Biochemist: A lysine on a loop of the target sits between two antibody glutamates at this site. The target is a ubiquitin-like domain-containing protein from Rotaria, possibly just one domain of it, and the binder is an antibody Fv.

Target: MVIVNELIQLIIRTTNNKYADFSIEISASLTVYDLKQKITLNHPNKPNPQNQHLIYLGKLLIDKNILNEIFNKVK

Starting design: VH: EVKLEESGGGLVQPGGSMKLSCVASGITISSLIMSWVRQSPEKGLEWVAEIMLKAQNYATHYAASVKGRFTISRDDSKSSVYLQMNNLRPEDTGIYYCTTTDTKIDAMDYWGQGTSLTVSS VL: DIVLTQSPASLAVSLGQRATISCRASESLSYGSDSYLNWFQQRPGQPPKLLIYATSNLASGVPARFSGSGSGTDFSLNIHPMEEDDTAMYFCQQPVKYPETFGGGTKLEIK

Folding the sequences together gives this model.
Amino acid sequence: MVIVNELIQLIIRTTNNKYADFSIEISASLTVYDLKQKITLNHPNKPNPQNQHLIYLGKLLIDKNILNEIFNKVK
Amino acid sequence: EVKLEESGGGLVQPGGSMKLSCVASGITISSLIMSWVRQSPEKGLEWVAEIMLKAQNYATHYAASVKGRFTISRDDSKSSVYLQMNNLRPEDTGIYYCTTTDTKIDAMDYWGQGTSLTVSS
Amino acid sequence: DIVLTQSPASLAVSLGQRATISCRASESLSYGSDSYLNWFQQRPGQPPKLLIYATSNLASGVPARFSGSGSGTDFSLNIHPMEEDDTAMYFCQQPVKYPETFGGGTKLEIK
Repeated sequence: MVIVNELIQLIIRTTNNKYADFSIEISASLTVYDLKQKITLNHPNKPNPQNQHLIYLGKLLIDKNILNEIFNKVK
Repeated sequence: EVKLEESGGGLVQPGGSMKLSCVASGITISSLIMSWVRQSPEKGLEWVAEIMLKAQNYATHYAASVKGRFTISRDDSKSSVYLQMNNLRPEDTGIYYCTTTDTKIDAMDYWGQGTSLTVSS
Repeated sequence: DIVLTQSPASLAVSLGQRATISCRASESLSYGSDSYLNWFQQRPGQPPKLLIYATSNLASGVPARFSGSGSGTDFSLNIHPMEEDDTAMYFCQQPVKYPETFGGGTKLEIK
């Protein structure tokens, strides 16, 4: 098994249109929960992870999901 | 033939400490998320702690009721998971199960038989 | 925290009949066609056993008389036909957000 520890660039969009899109760089070996924590740090509203609902390609992301398992499927 | 076997439970006074162990056989745990779940008549099933894989730097998560008092750890070379429990309270009384989660199904698919912990004067 | 509320707390069903157990979540466990609720069976003196994952998928070795359904906040476990070995506690569980949570359980027995 090849362990991928590469950085990925993600565009974060909000559904309420109150805030502009912003970009996050994160290691693909990290989890959805880690992504939610980075969103907390970079979003003006500082939403805690429990209040975040992340959707990617029509799928609800689960806190313990590993990012490279989610995003490697699109390659 | 997959087996998770917990040990280390018993009777302990409030404020005391106890370390639980879980040994896996018939399965390789290095690719699995490992967790502890406890059960009591008062609170039912309660998720306690989990530990991620080596690639996630063994990141841990805890229920709020145990955070700061309990430490989950793993030793993949010994097929083992541990729960160090400090400053125990009567509310920690219950049966403690070791569980595995397969990231493909997001569910606790293997469970041990449990080890009993009683925290009482 | 996502609260899971099961109903009924106790249920008695005649052999061969249908048993239905409900689980309601305090927030949606679904998006689009994806729903994320697990069901566990616990027989007396045994640990919980995974029955159903992702709302409707049978775990390995689970007989087809078990089925799961639901979306959003409302989910059901169905057992038909009811057999003697199905006397147990049943728990729903959500894996979506930390902390993972369980329902309070439903005791199912033969009438």

Structural biologist: That is the target's Lys64, numbering sequentially along each chain. Residues without a heavy-chain or light-chain label belong to the target. Every structure and outcome here comes from a model's scored prediction, and none has been confirmed by experiment.

Biochemist: Round one makes heavy-chain D106H + light-chain S30T. What do the old residues touch?

Structural biologist: The aspartate, in CDR-H3, rests against Ile62 and hydrogen-bonds to Asn65, while the CDR-L1 serine grazes Leu60. The variant is far inferior to the start by the score, and cannot be placed reliably on the target. Histidine's ring may fit poorly beside Asn65.

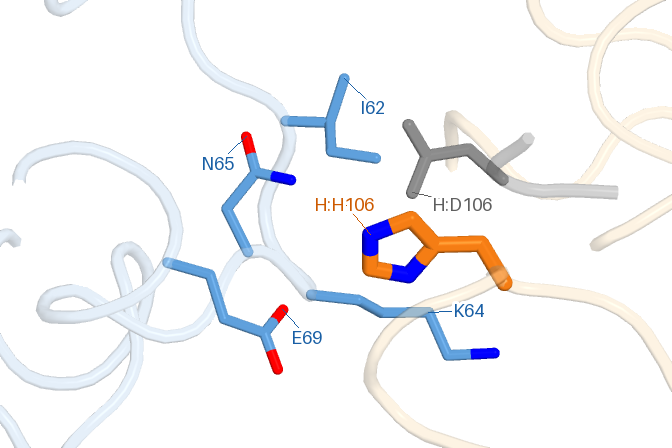
Heavy-chain D106H near Ile62, Lys64, Asn65 and Glu69, with old side chains gray, new ones orange and target residues blue. Here and below, any dashes link polar atoms that lie close in one sampled model; some don't hold up in repeat predictions, and the text doesn't count them.

Biochemist: What about light-chain K97R + Y98M, in CDR-L3?

Structural biologist: The lysine hydrogen-bonds to His53 and the Gln50 backbone and touches Asp63. The tyrosine lies against Tyr33, Asp63 and Lys64, its backbone bonding to Gln50 and Asp63. By the score the pair is far inferior, with no dependable pose. Keeping a positive charge and a greasy neighbor may be insufficient when their shapes differ.

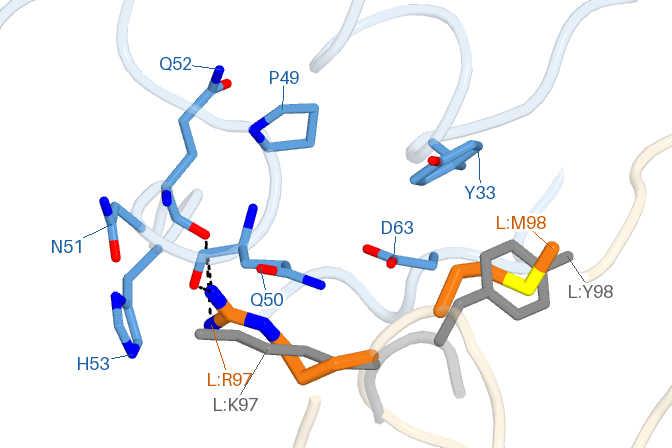
Light-chain K97R + Y98M near Tyr33, Gln50, His53 and Asp63.

Biochemist: And heavy-chain D106P + light-chain E100R?

Structural biologist: The aspartate is Asn65's partner, and the CDR-L3 glutamate forms a salt bridge with Lys64. This scores as far inferior, and the placement is uncertain. Proline's side chain cannot hydrogen-bond, and arginine would be expected to repel Lys64.

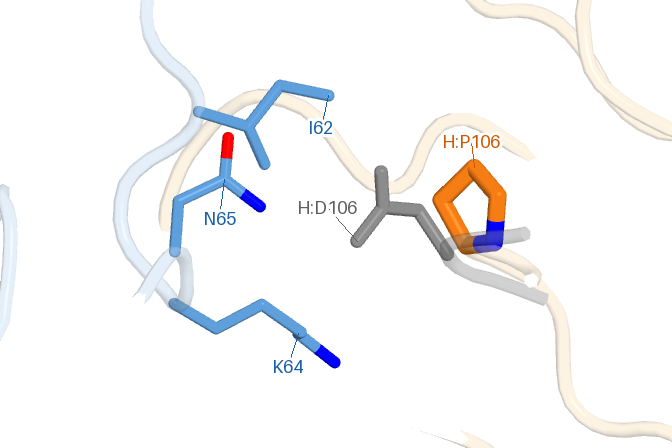
Heavy-chain D106P, laid onto the earlier design's pose, near Ile62, Lys64 and Asn65.

Biochemist: How does heavy-chain D106A + light-chain Y31R fare?

Structural biologist: The aspartate meets Ile62 and Asn65, and the CDR-L1 tyrosine covers Ile55, Gly58 and Leu60. The score rates the result far inferior. Without a trustworthy pose, I can only infer that alanine forfeits a hydrogen bond and that a charge suits the nonpolar patch badly.

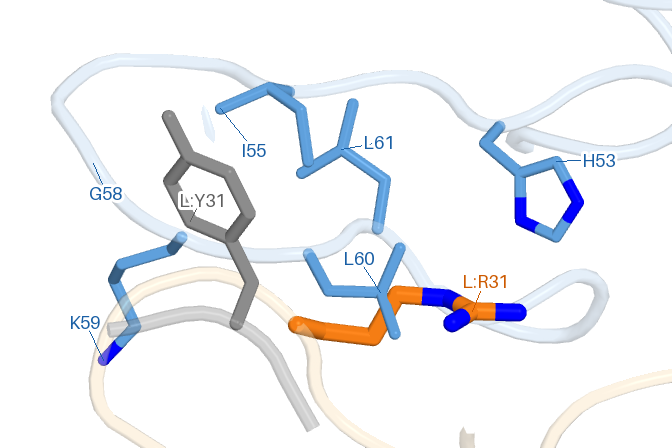
Light-chain Y31R, laid onto the earlier design's pose, near Ile55, Gly58 and Leu60.

Biochemist: Light-chain K97H + Y98E?

Structural biologist: These residues reach Gln50, His53, Tyr33, Asp63 and Lys64 between them. Their replacement is far inferior by the score and has no settled position. Histidine may lack the lysine's reach, and glutamate would bring negative charge close to Asp63.

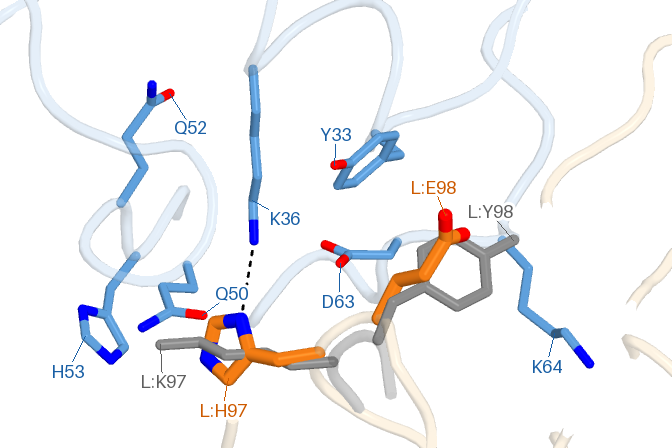
Light-chain K97H + Y98E near Tyr33, Gln50, His53, Asp63 and Lys64.

Biochemist: What comes of heavy-chain I33R + light-chain Y98W?

Structural biologist: The CDR-H1 isoleucine and the tyrosine both lean on Lys64, the tyrosine also on Tyr33 and Asp63. A far inferior score follows, with no credible pose. Arginine could repel Lys64, or tryptophan could crowd it.

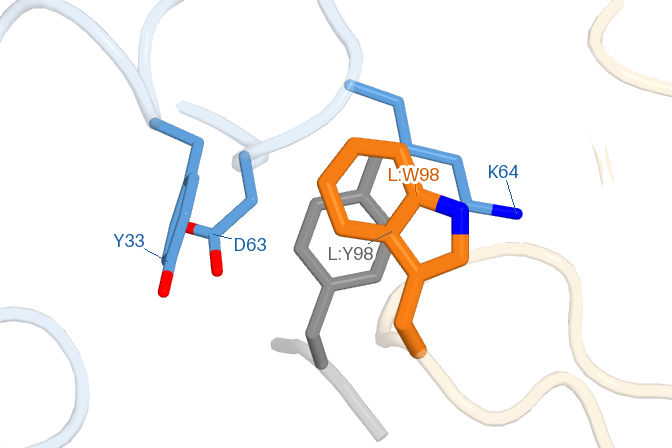
Light-chain Y98W near Tyr33, Asp63 and Lys64.

Biochemist: And light-chain S30F + P95M?

Structural biologist: The serine only brushes Leu60, and the CDR-L3 proline Ile62 and Lys64. The design is inferior by the score, and its pose is unreliable. Such faint contacts explain little, though the proline may help shape its loop.

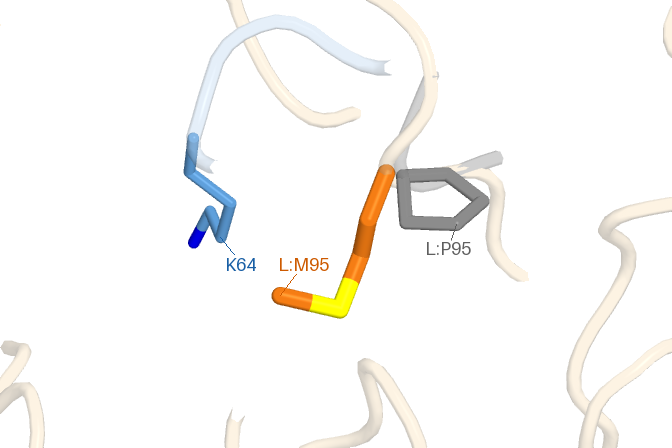
Light-chain P95M near Lys64.

Biochemist: What happens with light-chain L29M + V96D?

Structural biologist: The CDR-L1 leucine skims Leu60, and the CDR-L3 valine makes a backbone-to-backbone hydrogen bond with Asp63. The score puts this far inferior, with no firm placement. Aspartate could keep that bond in principle, but its charge may be unwelcome near Asp63 and Leu60.

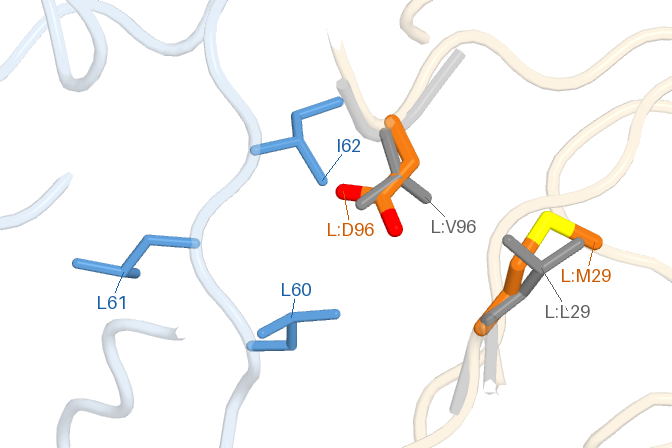
Light-chain L29M + V96D near Leu60, Leu61 and Ile62.

Biochemist: Light-chain K97N + E100W?

Structural biologist: The lysine engages Gln50, His53 and Asp63, and the glutamate pairs with Lys64. By the score, the outcome is far inferior. The model cannot position it confidently, perhaps because both charged partners are gone.

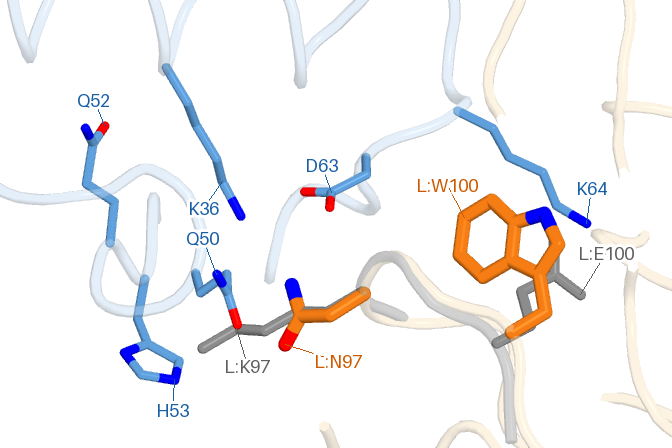
Light-chain K97N + E100W near Gln50, His53, Asp63 and Lys64.

Biochemist: What about heavy-chain D106N + light-chain Y36W?

Structural biologist: The aspartate contacts Ile62 and Asn65, and the CDR-L1 tyrosine lies over Leu60 and Ile62. This is superior by the score and becomes the best design so far, so both changes carry forward. Asparagine keeps the aspartate's contacts, suggesting that shape and hydrogen bonding matter more here than charge. Tryptophan rests on Ile62 alone.

Light-chain Asp34 now touches Lys59 and hydrogen-bonds to the Leu60 backbone, and light-chain Val96 meets Leu60 as light-chain Tyr31 leaves it. That rearrangement may help, but neither change can be credited separately.

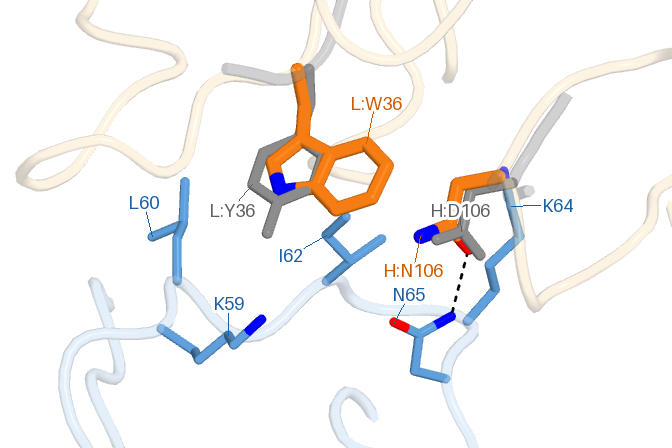
Heavy-chain D106N + light-chain Y36W near Lys59, Leu60, Ile62 and Asn65.

Biochemist: On that design, heavy-chain M52W + light-chain L29V?

Structural biologist: The CDR-H2 methionine lightly touches Thr31, Lys64 and Ile66, and the leucine Leu60. The variant scores as far inferior to the best design so far. Tryptophan presses against all three of methionine's neighbors, while valine has no stable contact. Despite gains elsewhere, heavy-chain Ile33 loses Lys64, heavy-chain Gln56 loses Ile66, and heavy-chain Thr103 loses a hydrogen bond to Glu69. The large ring may displace them.

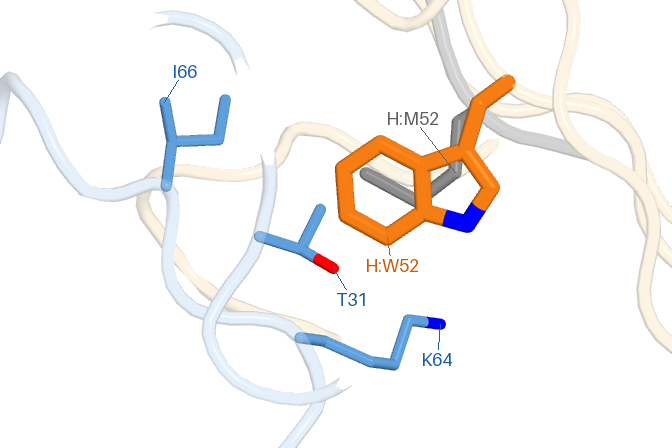
Heavy-chain M52W near Thr31, Lys64 and Ile66.

Biochemist: And heavy-chain T101E + light-chain K97S?

Structural biologist: The CDR-H3 threonine grazes Lys64. The lysine touches Asp63 and bonds to His53 and the backbones of Gln50 and Gln52. The score makes this inferior. Glutamate adds a salt bridge to Lys64, but serine only brushes Asp63, and the lost hydrogen bonds probably outweigh the gain.

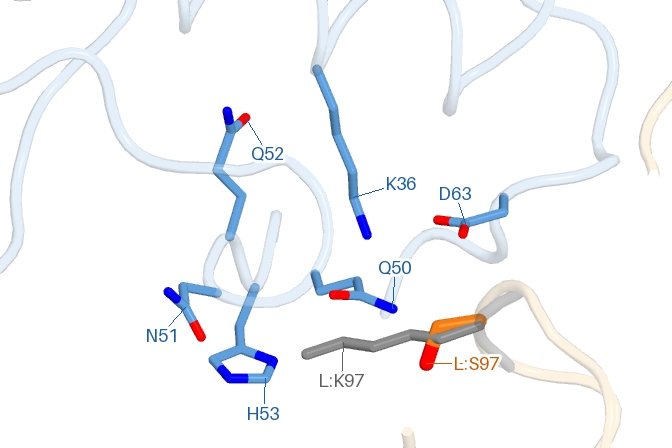
Light-chain K97S near Gln50, Gln52, His53 and Asp63.

Biochemist: Heavy-chain A55S + light-chain L29Y?

Structural biologist: The CDR-H2 alanine just reaches Ser29, and the leucine Leu60. Together the changes are inferior by the score. Serine meets Ile3, and tyrosine still only skims Leu60. Light-chain Asp1 and Tyr98 lose their hydrogen bonds to Gln50, and light-chain Val96 loses Leu60, hinting at an unhelpful shift of the light chain.

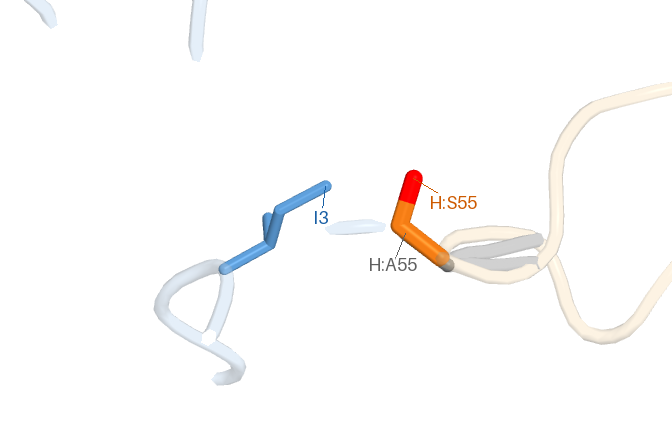
Heavy-chain A55S near Ile3.

Biochemist: How does light-chain Y31F + Y98D do?

Structural biologist: The first tyrosine covers Ile55 and Gly58, and the second sits against Tyr33, Asp63 and Lys64. The score is far inferior, and no convincing pose emerges. Phenylalanine drops only a hydroxyl, so I suspect the aspartate, which trades a ring for negative charge beside Asp63.

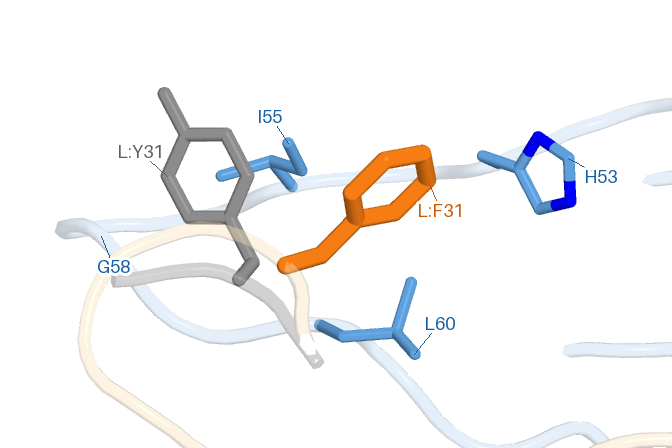
Light-chain Y31F near His53, Ile55, Gly58 and Leu60.

Biochemist: And light-chain Y31L + E100Y?

Structural biologist: The tyrosine rests on Ile55 and Gly58, and the glutamate pairs with Lys64. This pair comes out far inferior by the score, its placement doubtful. Losing the salt bridge is a plausible cause, though leucine may also cover the patch less well.

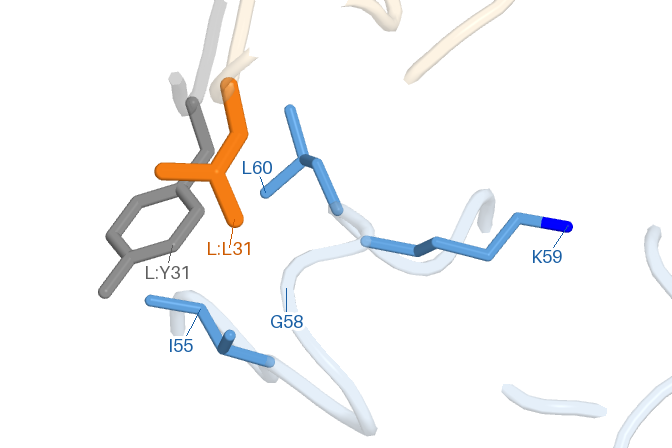
Light-chain Y31L near Ile55, Gly58, Lys59 and Leu60.

Biochemist: What about heavy-chain D109E + light-chain E100D?

Structural biologist: The CDR-H3 aspartate has no lasting target contact, and the glutamate bridges to Lys64. By the score this is superior, and both changes are kept. The new glutamate also lacks a stable contact, while the shorter aspartate preserves the salt bridge, unlike arginine, tryptophan or tyrosine. The contacts do not explain the gain or show which change supplies it.

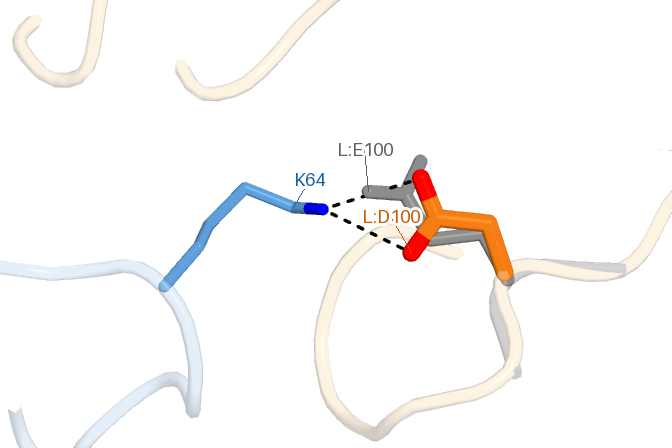
Light-chain E100D near Lys64.

Biochemist: Which design is best overall?

Structural biologist: The one carrying heavy-chain D106N + D109E and light-chain Y36W + E100D. It is far superior to the start by the score, with a predicted interface of moderate confidence.

Final design: VH: EVKLEESGGGLVQPGGSMKLSCVASGITISSLIMSWVRQSPEKGLEWVAEIMLKAQNYATHYAASVKGRFTISRDDSKSSVYLQMNNLRPEDTGIYYCTTTDTKINAMEYWGQGTSLTVSS VL: DIVLTQSPASLAVSLGQRATISCRASESLSYGSDSWLNWFQQRPGQPPKLLIYATSNLASGVPARFSGSGSGTDFSLNIHPMEEDDTAMYFCQQPVKYPDTFGGGTKLEIK

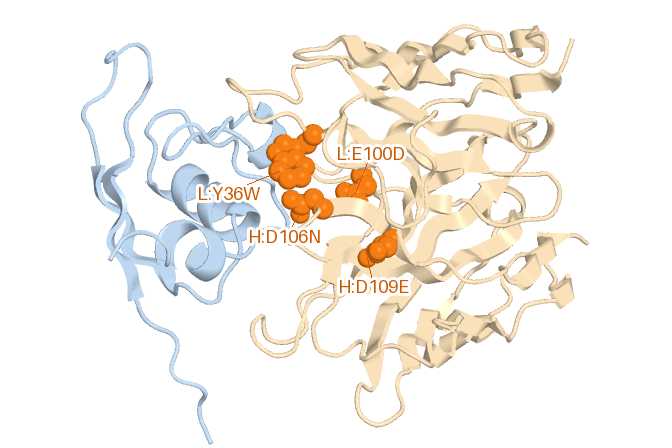
The final complex, with the target pale blue, the binder pale orange and side chains that differ from the start as orange spheres.

Biochemist: So what does this target want?

Structural biologist: The predictions favor acids around Lys64, at heavy-chain 50 and light-chain 100, with heavy-chain Ile33 alongside. They favor light-chain Lys97 reaching Gln50 and His53, light-chain Tyr98 against Tyr33, and light-chain Val96 bonding through its backbone to Asp63. Aromatic rings at light-chain 31 and 36 suit the nonpolar surface of Ile55, Gly58 and Ile62, and a compact hydrogen-bonding residue such as asparagine at heavy-chain 106 suits Asn65.

Since the changes all come in pairs, single preferences remain inferences. Still, the predictions argue against positive charge beside Lys64, acids at light-chain 96 or 98, extra bulk at heavy-chain 52, and replacing light-chain Lys97 or Tyr98, even with similar residues.